# Mutations in a minibinder designed against RidA

The target was the enamine deaminase RidA (YjgF/YER057c/UK114 family) from Actinomycetota.

Target sequence: MSRESVDAPGCGHATPIPAASRIGPLLASSVVAPYDVGTREVPADAGEQVANVFRRAGLILAAADAGWADVLRITFFTTGPATRDAIDRVWTEHFPDPESRPARHTQLVTLPAGMEVQCEFLAVLPA

Starting binder sequence: NEEEEERERLRRAAEEIRERIEELQRRLRESESGNEELRVALAAKLVWLEKFLEDAEEAIESGNFRFARAAVRLLRRELDSIERQIR

Backbone model:
């Protein structure tokens, strides 16, 4: 199996990294930033930033011919605890079945100015 | 031409998906199930799928058909899953 870079519309990076990388059934995203899609604009509202992170993750999944059911783990990076409630809300909206949710971890970190949240995810594609 | 034929096929798929979303939203509002938390969560998921459908529609209009086809497949898989959960 060879490694393939995955790119999605509006999800490019300024640095030389792809939106995600795949080897066989394993898909690993690069950083998923809270930009409005197709821009480098970060909305001021943390809830909108969380929504943007999920929207961009969905675009990356689609570009890899994957879906939300394929997501094994999402790691969130936040600047403070206030964003957690927004993450929880959007999380339960995307994964409403408590018997079928990805693993999750949230880490407090320093992020670029204006950003309150980022994530990265791992997915396992169907054979 | 082939490009316009593919765009039209994808437009029809997107419209069918929109109709499925609206029908499922109606069914959830009319459900008398005792699991209110699941009903609310599935309704919210359908709103998110509507937003993702908008991304698919943008890809269709811009000619990014590989991405649009993948998005349509993802949307259909998610809708099938929701239908199983409410019936």
């Amino acid at each position: 199996m060879s490694r393939e870079s995955v790119d999605a519309p509006g999800c490019g990076h300024a640095t030389p990294i792809p939106a995600a990388s795949r080897i066989g059934p394993l898909l690993a995203s690069s950083v998923v930033a809270p930009y409005d899609v197709g821009t480098r604009e970060v909305p001021a509202d943390a809830g909108e930033q969380v929504a943007n992170v999920f929207r961009r993750a969905g675009l990356i999944l689609a570009a890899a011919d994957a879906g939300w059911a394929d997501v094994l783990r999402i790691t969130f990076f936040t600047t403070g605890p206030a964003t957690r409630d927004a993450i929880d809300r959007v999380w339960t909206e995307h994964f409403p079945d408590p018997e079928s949710r990805p693993a999750r971890h949230t880490q407090l970190v320093t992020l670029p100015a204006g950003m309150e949240v980022q994530c990265e995810f791992l997915a396992v594609l169907p054979a | 031409n082939e490009e316009e034929e593919e765009r039209e096929r994808l437009r029809r798929a997107a419209e069918e998906i929109r109709e499925r979303i609206e029908e499922l939203q109606r069914r959830l509002r009319e459900s008398e199930s005792g699991n209110e938390e699941l009903r609310v969560a599935l309704a919210a998921k359908l709103v998110w799928l509507e937003k993702f459908l908008e991304d698919a529609e943008e890809a269709i209009e811009s000619g990014n058909f590989r991405f649009a086809r993948a998005a349509v497949r993802l949307l259909r898989r998610e809708l099938d899953s929701i239908e199983r959960q409410i019936r």

All structures were computed, and each verdict on binding came from a predicted rating of the interface rather than a measurement.

## Side chains along the binder helices

The R73N variant ranked lower than its parent, the starting design. The mutation replaced a long, positively charged side chain in binder helix 3 with a short, neutral amide. Neither design could be placed on the target with confidence, so no particular contact could account for the difference.

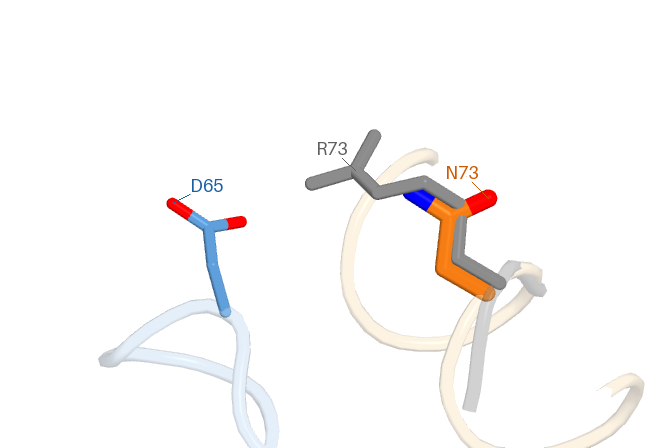
Close-up of binder R73N and target D65, with the old side chain in gray, the new one in orange and target residues in blue. Dashes in these pictures mark polar contacts in a single prediction; the discussion ignores those that don't recur across predictions.

L42V, in binder helix 2, was computed to be unfavorable. Valine kept the position hydrophobic, but it has less reach than leucine and is less suited to a helix. The binding mode remained uncertain, leaving both explanations open.

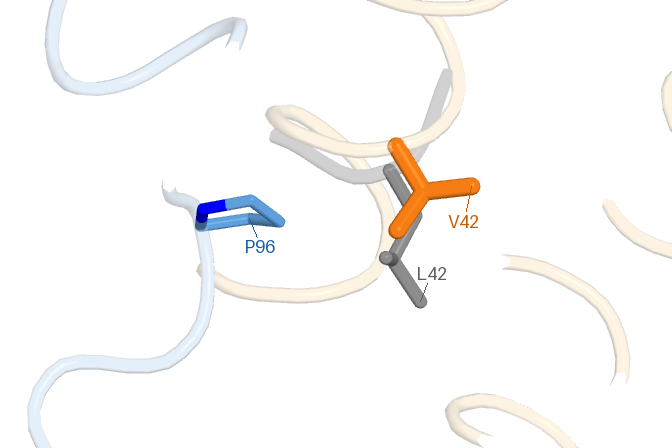
Binder L42V, shown with target P96.

With L42K/W48M, the modelled interface deteriorated. The pair put a charge in place of a leucine and exchanged a large aromatic side chain for a slimmer, flexible one, reducing the hydrophobic surface of helix 2. No reliable placement emerged, and the effects of the two mutations could not be separated.

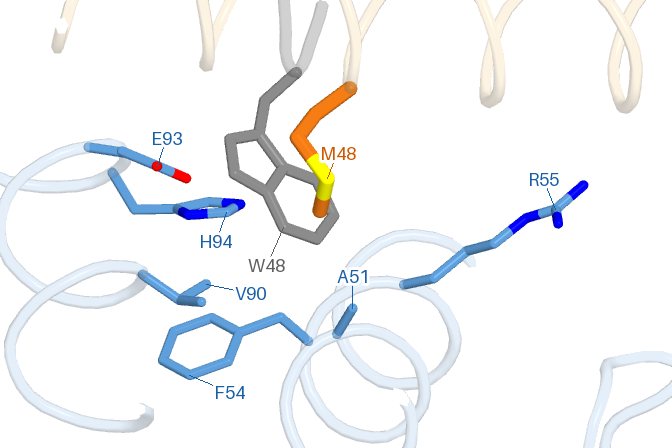
Binder W48M, shown with target A51, F54, R55, V90, E93 and H94.

K45L was inferior by the score. This mutation made helix 2 more hydrophobic at the cost of a charged amino group that can donate hydrogen bonds. As with the parent, the prediction did not settle on a binding mode.

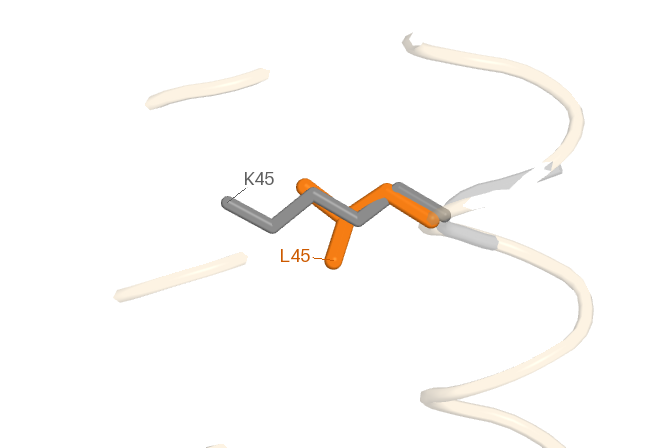
Binder K45L, with the old binder overlaid on the new pose and no target residue near enough to draw.

The double mutant L38M/E78D ranked below the parent. Both changes were conservative: position 38 in helix 2 stayed nonpolar, and position 78 in helix 3 kept its negative charge on a shorter side chain. Without a dependable model of the complex, neither could be singled out.

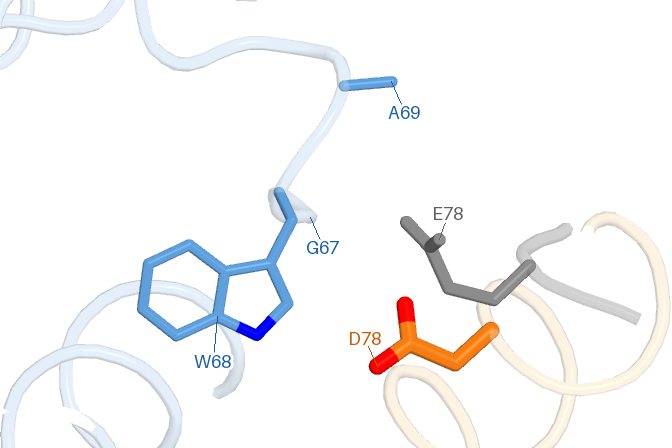
Binder E78D, shown with target G67, W68 and A69.

For E5R/D55M, the computed effect was unfavorable. The variant reversed a charge near the start of helix 1 and replaced an acidic residue in helix 2 with a nonpolar one. The binder thus became more positive overall, but its position on the target was still unresolved.

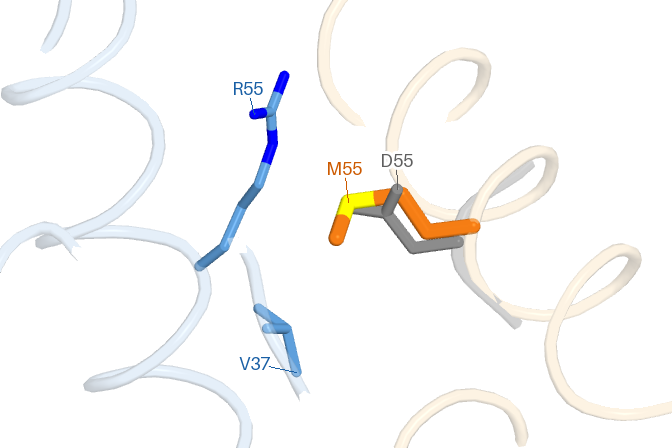
Binder D55M with target V37 and R55, the old binder overlaid on the new pose.

A44L also ranked lower. Leucine added hydrophobic bulk to helix 2, which can help where there is a hollow to fill and interfere where surfaces already meet. The models were too uncertain to show whether either case applied.

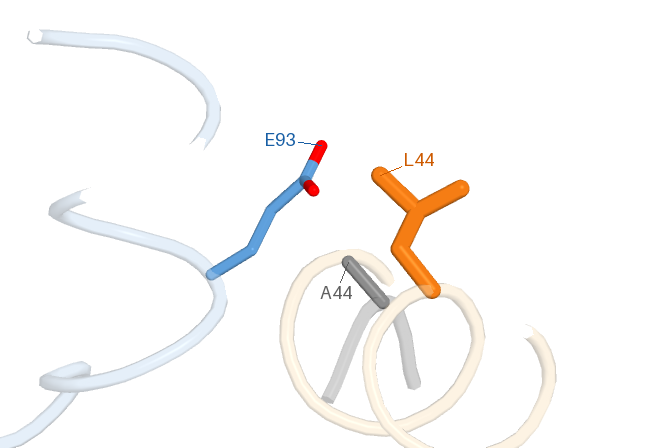
Binder A44L, shown with target E93.

## Binder positions 52, 67 and 71

F52R caused the modelled interface to deteriorate. A flat, nonpolar ring in helix 2 gave way to a charged side chain that is costly to bury without a partner. Again, there were no trustworthy contacts to compare.

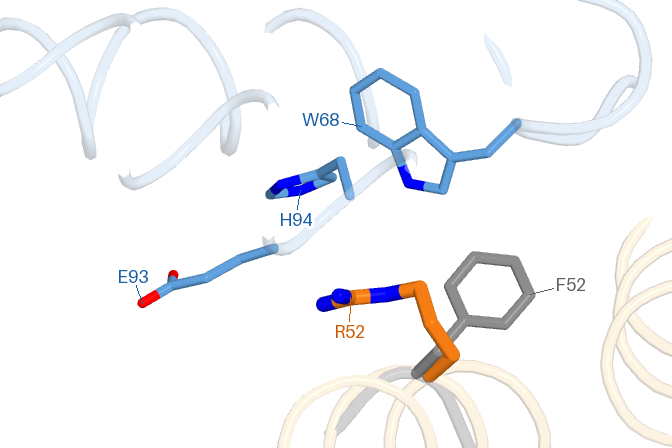
Binder F52R with target W68, E93 and H94, the old binder overlaid on the new pose.

F52L, at the same position, was inferior to the parent by the score. Since leucine preserved the nonpolar character, the two results together suggested that the size or shape of the phenylalanine ring mattered. This remained tentative, because neither variant docked convincingly.

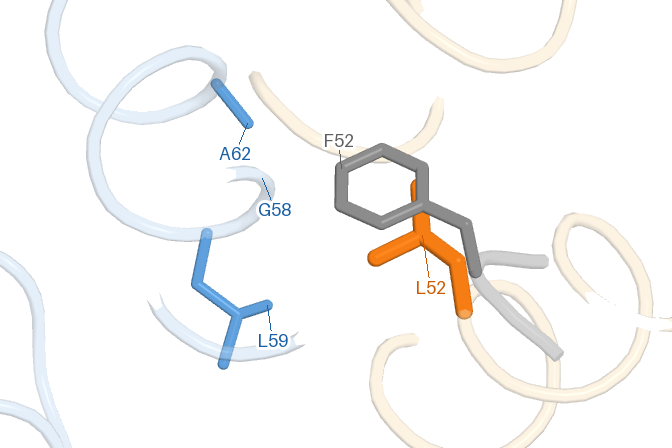
Binder F52L, shown with target G58, L59 and A62.

The F67L mutation in helix 3 was computed to be unfavorable. It likewise traded an aromatic ring for a smaller, branched side chain, and it gave no well-defined complex. The starting design therefore remained the parent.

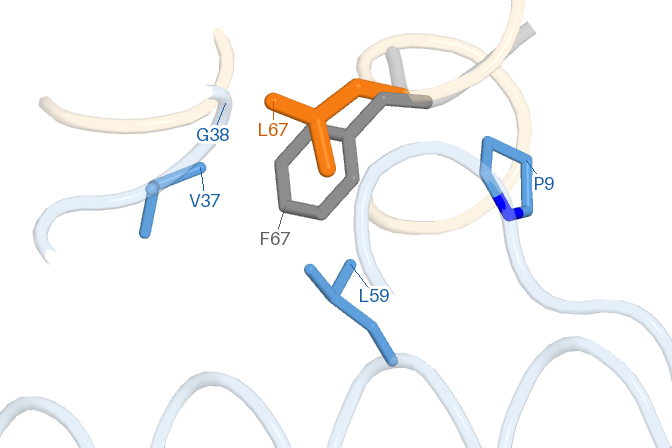
Binder F67L with target P9, V37, G38 and L59, the old binder overlaid on the new pose.

With A71M, the modelled interface improved greatly. The binder adopted a confident pose for the first time, with M71 of helix 3 resting against L59 and A62 on a target helix. Methionine is long, flexible and nonpolar, and it probably reached a hydrophobic patch that the methyl group of alanine could not cover.

In this pose, binder F67 lay against the same patch, while L42 and K45 of helix 2 met P96 in a target loop. A single added side chain had apparently been enough to settle a much broader surface into place. The A71M variant became the parent.

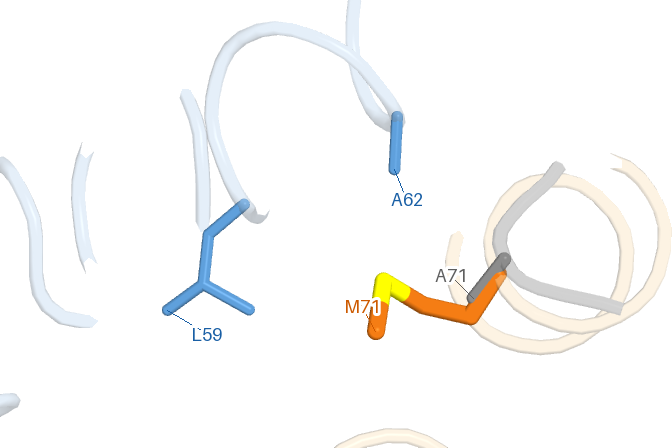
Binder A71M, shown with target L59 and A62.

L42D/F67L ranked far lower than this new parent. Before the mutations, binder L42 had packed against target P96, and F67 had lain across target P9, L59, A62 and A63. Afterwards, the binder could no longer be placed reliably.

Aspartate is a poor partner for a nonpolar proline ring, and leucine offers less surface than phenylalanine, so both contact regions may have suffered. F67L alone had been unfavorable in the starting design, but its share of the loss here was unknown.

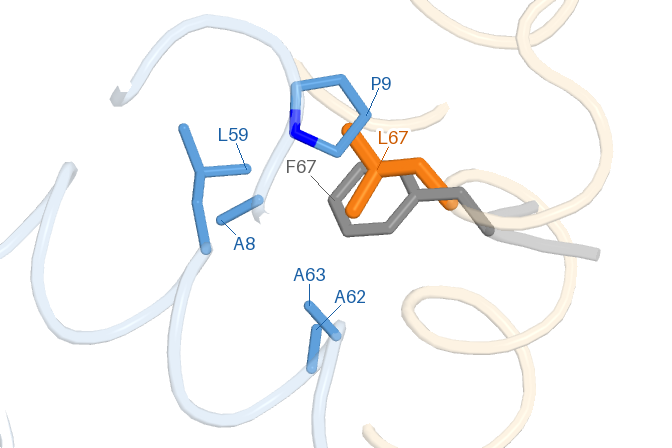
Binder F67L, shown with target A8, P9, L59, A62 and A63.

## Around target P96 and D97

K45V/Q85L was computed to be strongly unfavorable. In the parent, binder K45 donated a hydrogen bond to the backbone of target H94 and packed against P96, whereas Q85, near the end of helix 3, only grazed P96 and D97. The variant lost the defined binding mode. Valine has neither the reach of lysine nor its amino group, which offered a plausible explanation, although this variant could not distinguish between the two mutations.

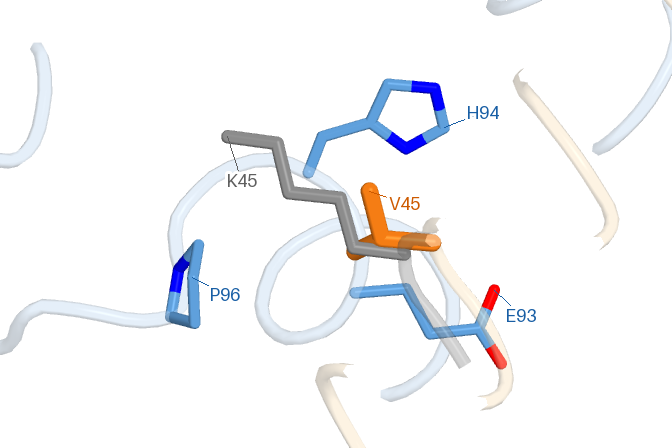
Binder K45V, shown with target E93, H94 and P96.

Q85L on its own was superior to the parent by the score. The marginal contact made by glutamine gave way to packing between L85 and target D97. Leucine cannot pair with the charge of aspartate, so the gain probably came from a closer fit against the loop, perhaps helped by leucine's preference for helices.

This result also implicated K45V in the preceding loss and pointed to the importance of the lysine contacts. Q85L was carried forward alongside A71M.

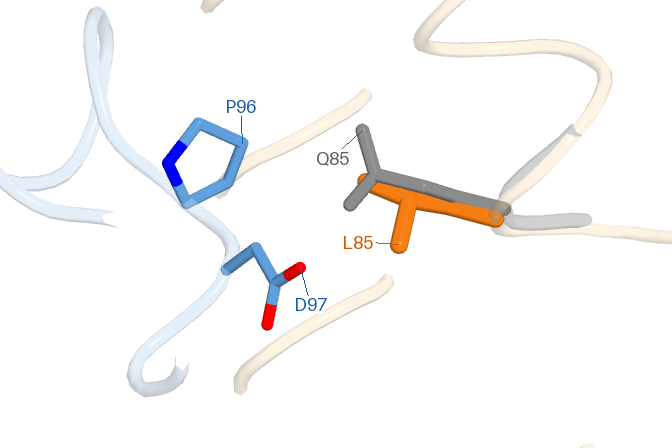
Binder Q85L, shown with target P96 and D97.

The modelled interface improved further with A41L/L74M. In helix 2, A41 had contacted only target P96, while L41 reached T92 as well. In helix 3, M74 packed against target A62 and G67, just as L74 had.

The wider coverage at position 41 was the visible change, and leucine suited the proline ring and the methyl group of threonine. However, methionine might also have fitted the small residues opposite position 74 more closely, and neither mutation was tested alone. Both were retained in the new parent.

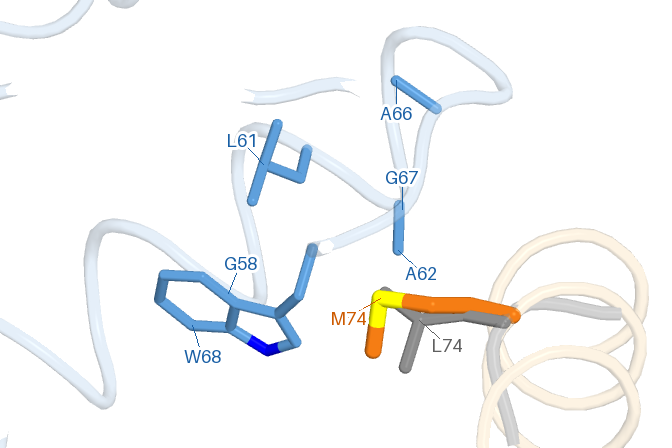
Binder L74M, shown with target G58, L61, A62, A66, G67 and W68.

## The binder's N terminus, loop and helical faces

E2P/S33T left the modelled interface essentially unchanged. Position 2 lay at the start of helix 1 and position 33 in the loop that followed it, and neither made persistent contact with the target before or after mutation. Proline is usually tolerated in the first turn of a helix, and threonine differs from serine by only a methyl group. The parent was kept.

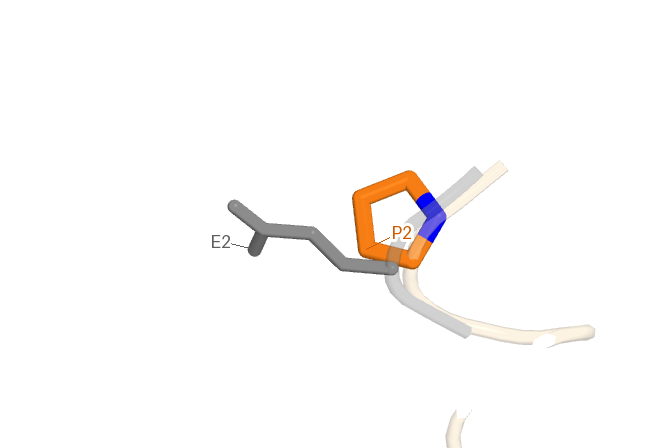
Binder E2P, with no target residue near enough to draw.

L42Q/F52M was far inferior by the score. The polar Q42 did not maintain the contact that L42 had made with target P96. Binder F52 had covered target R55, G58 and L59, but M52 touched only G58. The effects extended to binder W48, which lost its packing against target F54 and R55.

New contacts of binder L41 with target E93 and binder M74 with target W68 did not compensate. The pattern suggested a shift of helix 2, possibly because a broad ring suits the flat surface at a helical glycine better than a flexible chain does. That reading agreed with the earlier position 52 variants, but the loss could not be assigned to either mutation alone.

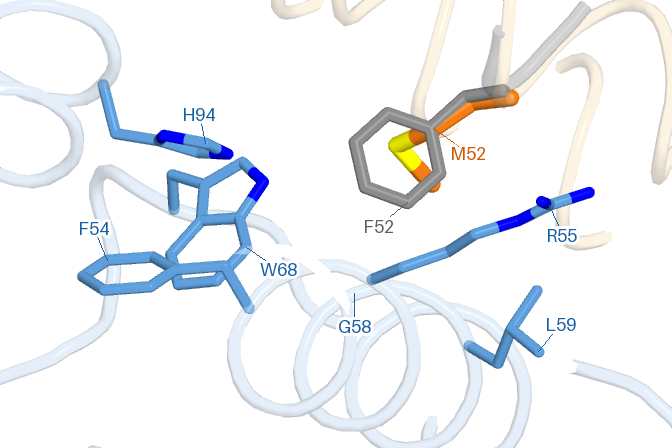
Binder F52M, shown with target F54, R55, G58, L59, W68 and H94.

With V47P, the modelled interface deteriorated sharply. Neither valine nor proline at this position made a lasting contact with the target, and the only change noted was added packing of binder K45 against target E93. The contacts therefore did not explain the result. Proline lacks a backbone amide hydrogen and, unlike at position 2, it sat here in the middle of a helix. It probably strained helix 2 next to the interface residues K45 and W48.

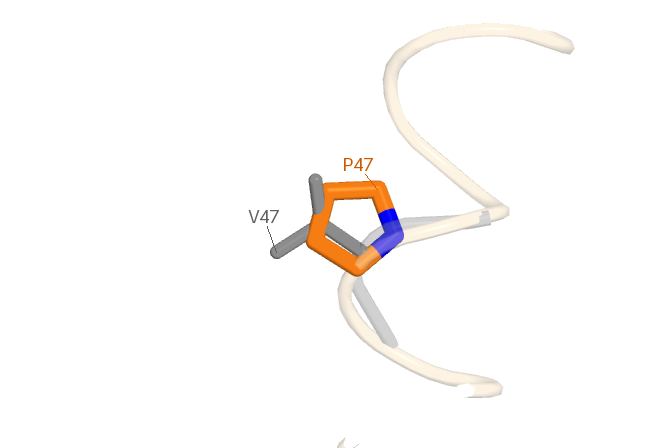
Binder V47P, with no target residue near enough to draw.

A70M ranked about level with the parent. In helix 3, A70 had only brushed target A62 and D65, whereas M70 packed against A62 and A63. The added contact brought no clear predicted benefit, perhaps because binder F67, M71 and M74 already covered much of that patch. The mutation was not retained.

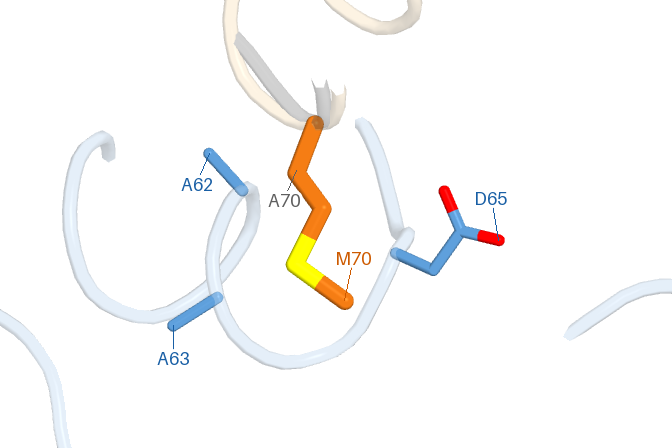
Binder A70M, shown with target A62, A63 and D65.

## The assembled interface

The highest-ranking design was A41L/A71M/L74M/Q85L. It ranked far above the starting design and had a confidently predicted interface formed by helices 2 and 3.

Final binder sequence: NEEEEERERLRRAAEEIRERIEELQRRLRESESGNEELRVLLAAKLVWLEKFLEDAEEAIESGNFRFARAMVRMLRRELDSIERLIR

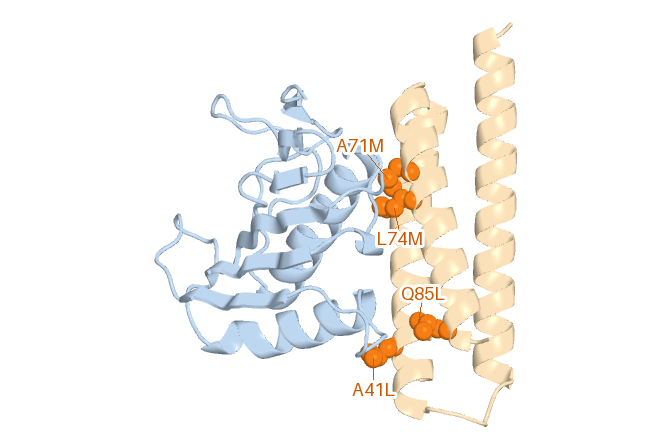
The whole final complex, with the target in pale blue, the binder in pale orange and side chains that differ from the start as orange spheres.

## What the target wants from a binder

The predictions favored large nonpolar side chains over the target helix bearing G58, L59 and A62. Methionine at binder position 71 had the clearest individual support, and it was flanked by F52, F67 and M74. Binder W48 extended the covered surface across target A51, F54, R55, V90 and H94 and formed a hydrogen bond with E93.

Around target P96 and D97, the models favored leucines at binder positions 38, 41, 42 and 85, with the gain isolated only for L85. Position 45 appeared to need a long hydrogen-bond donor such as lysine to reach the backbone of target H94. The small A44 sat against target E93.

Polar contacts completed the modelled interface. Binder D55, R73 and R77 formed salt bridges with target R55, D65 and D70, respectively, and binder E78 hydrogen-bonded to the backbone of target W68. Their individual value was less certain, since R77 was never mutated and the others were varied only before the binding mode was defined.

The predictions argued against smaller or charged replacements for the aromatic residues at binder positions 48, 52 and 67, against polar residues at 42 and against nonpolar residues at 45, although much of that evidence came from paired mutations or uncertain poses. They strongly disfavored proline in the middle of helix 2. Extra bulk at position 70 and the changes tried at positions 2 and 33 offered no clear predicted advantage.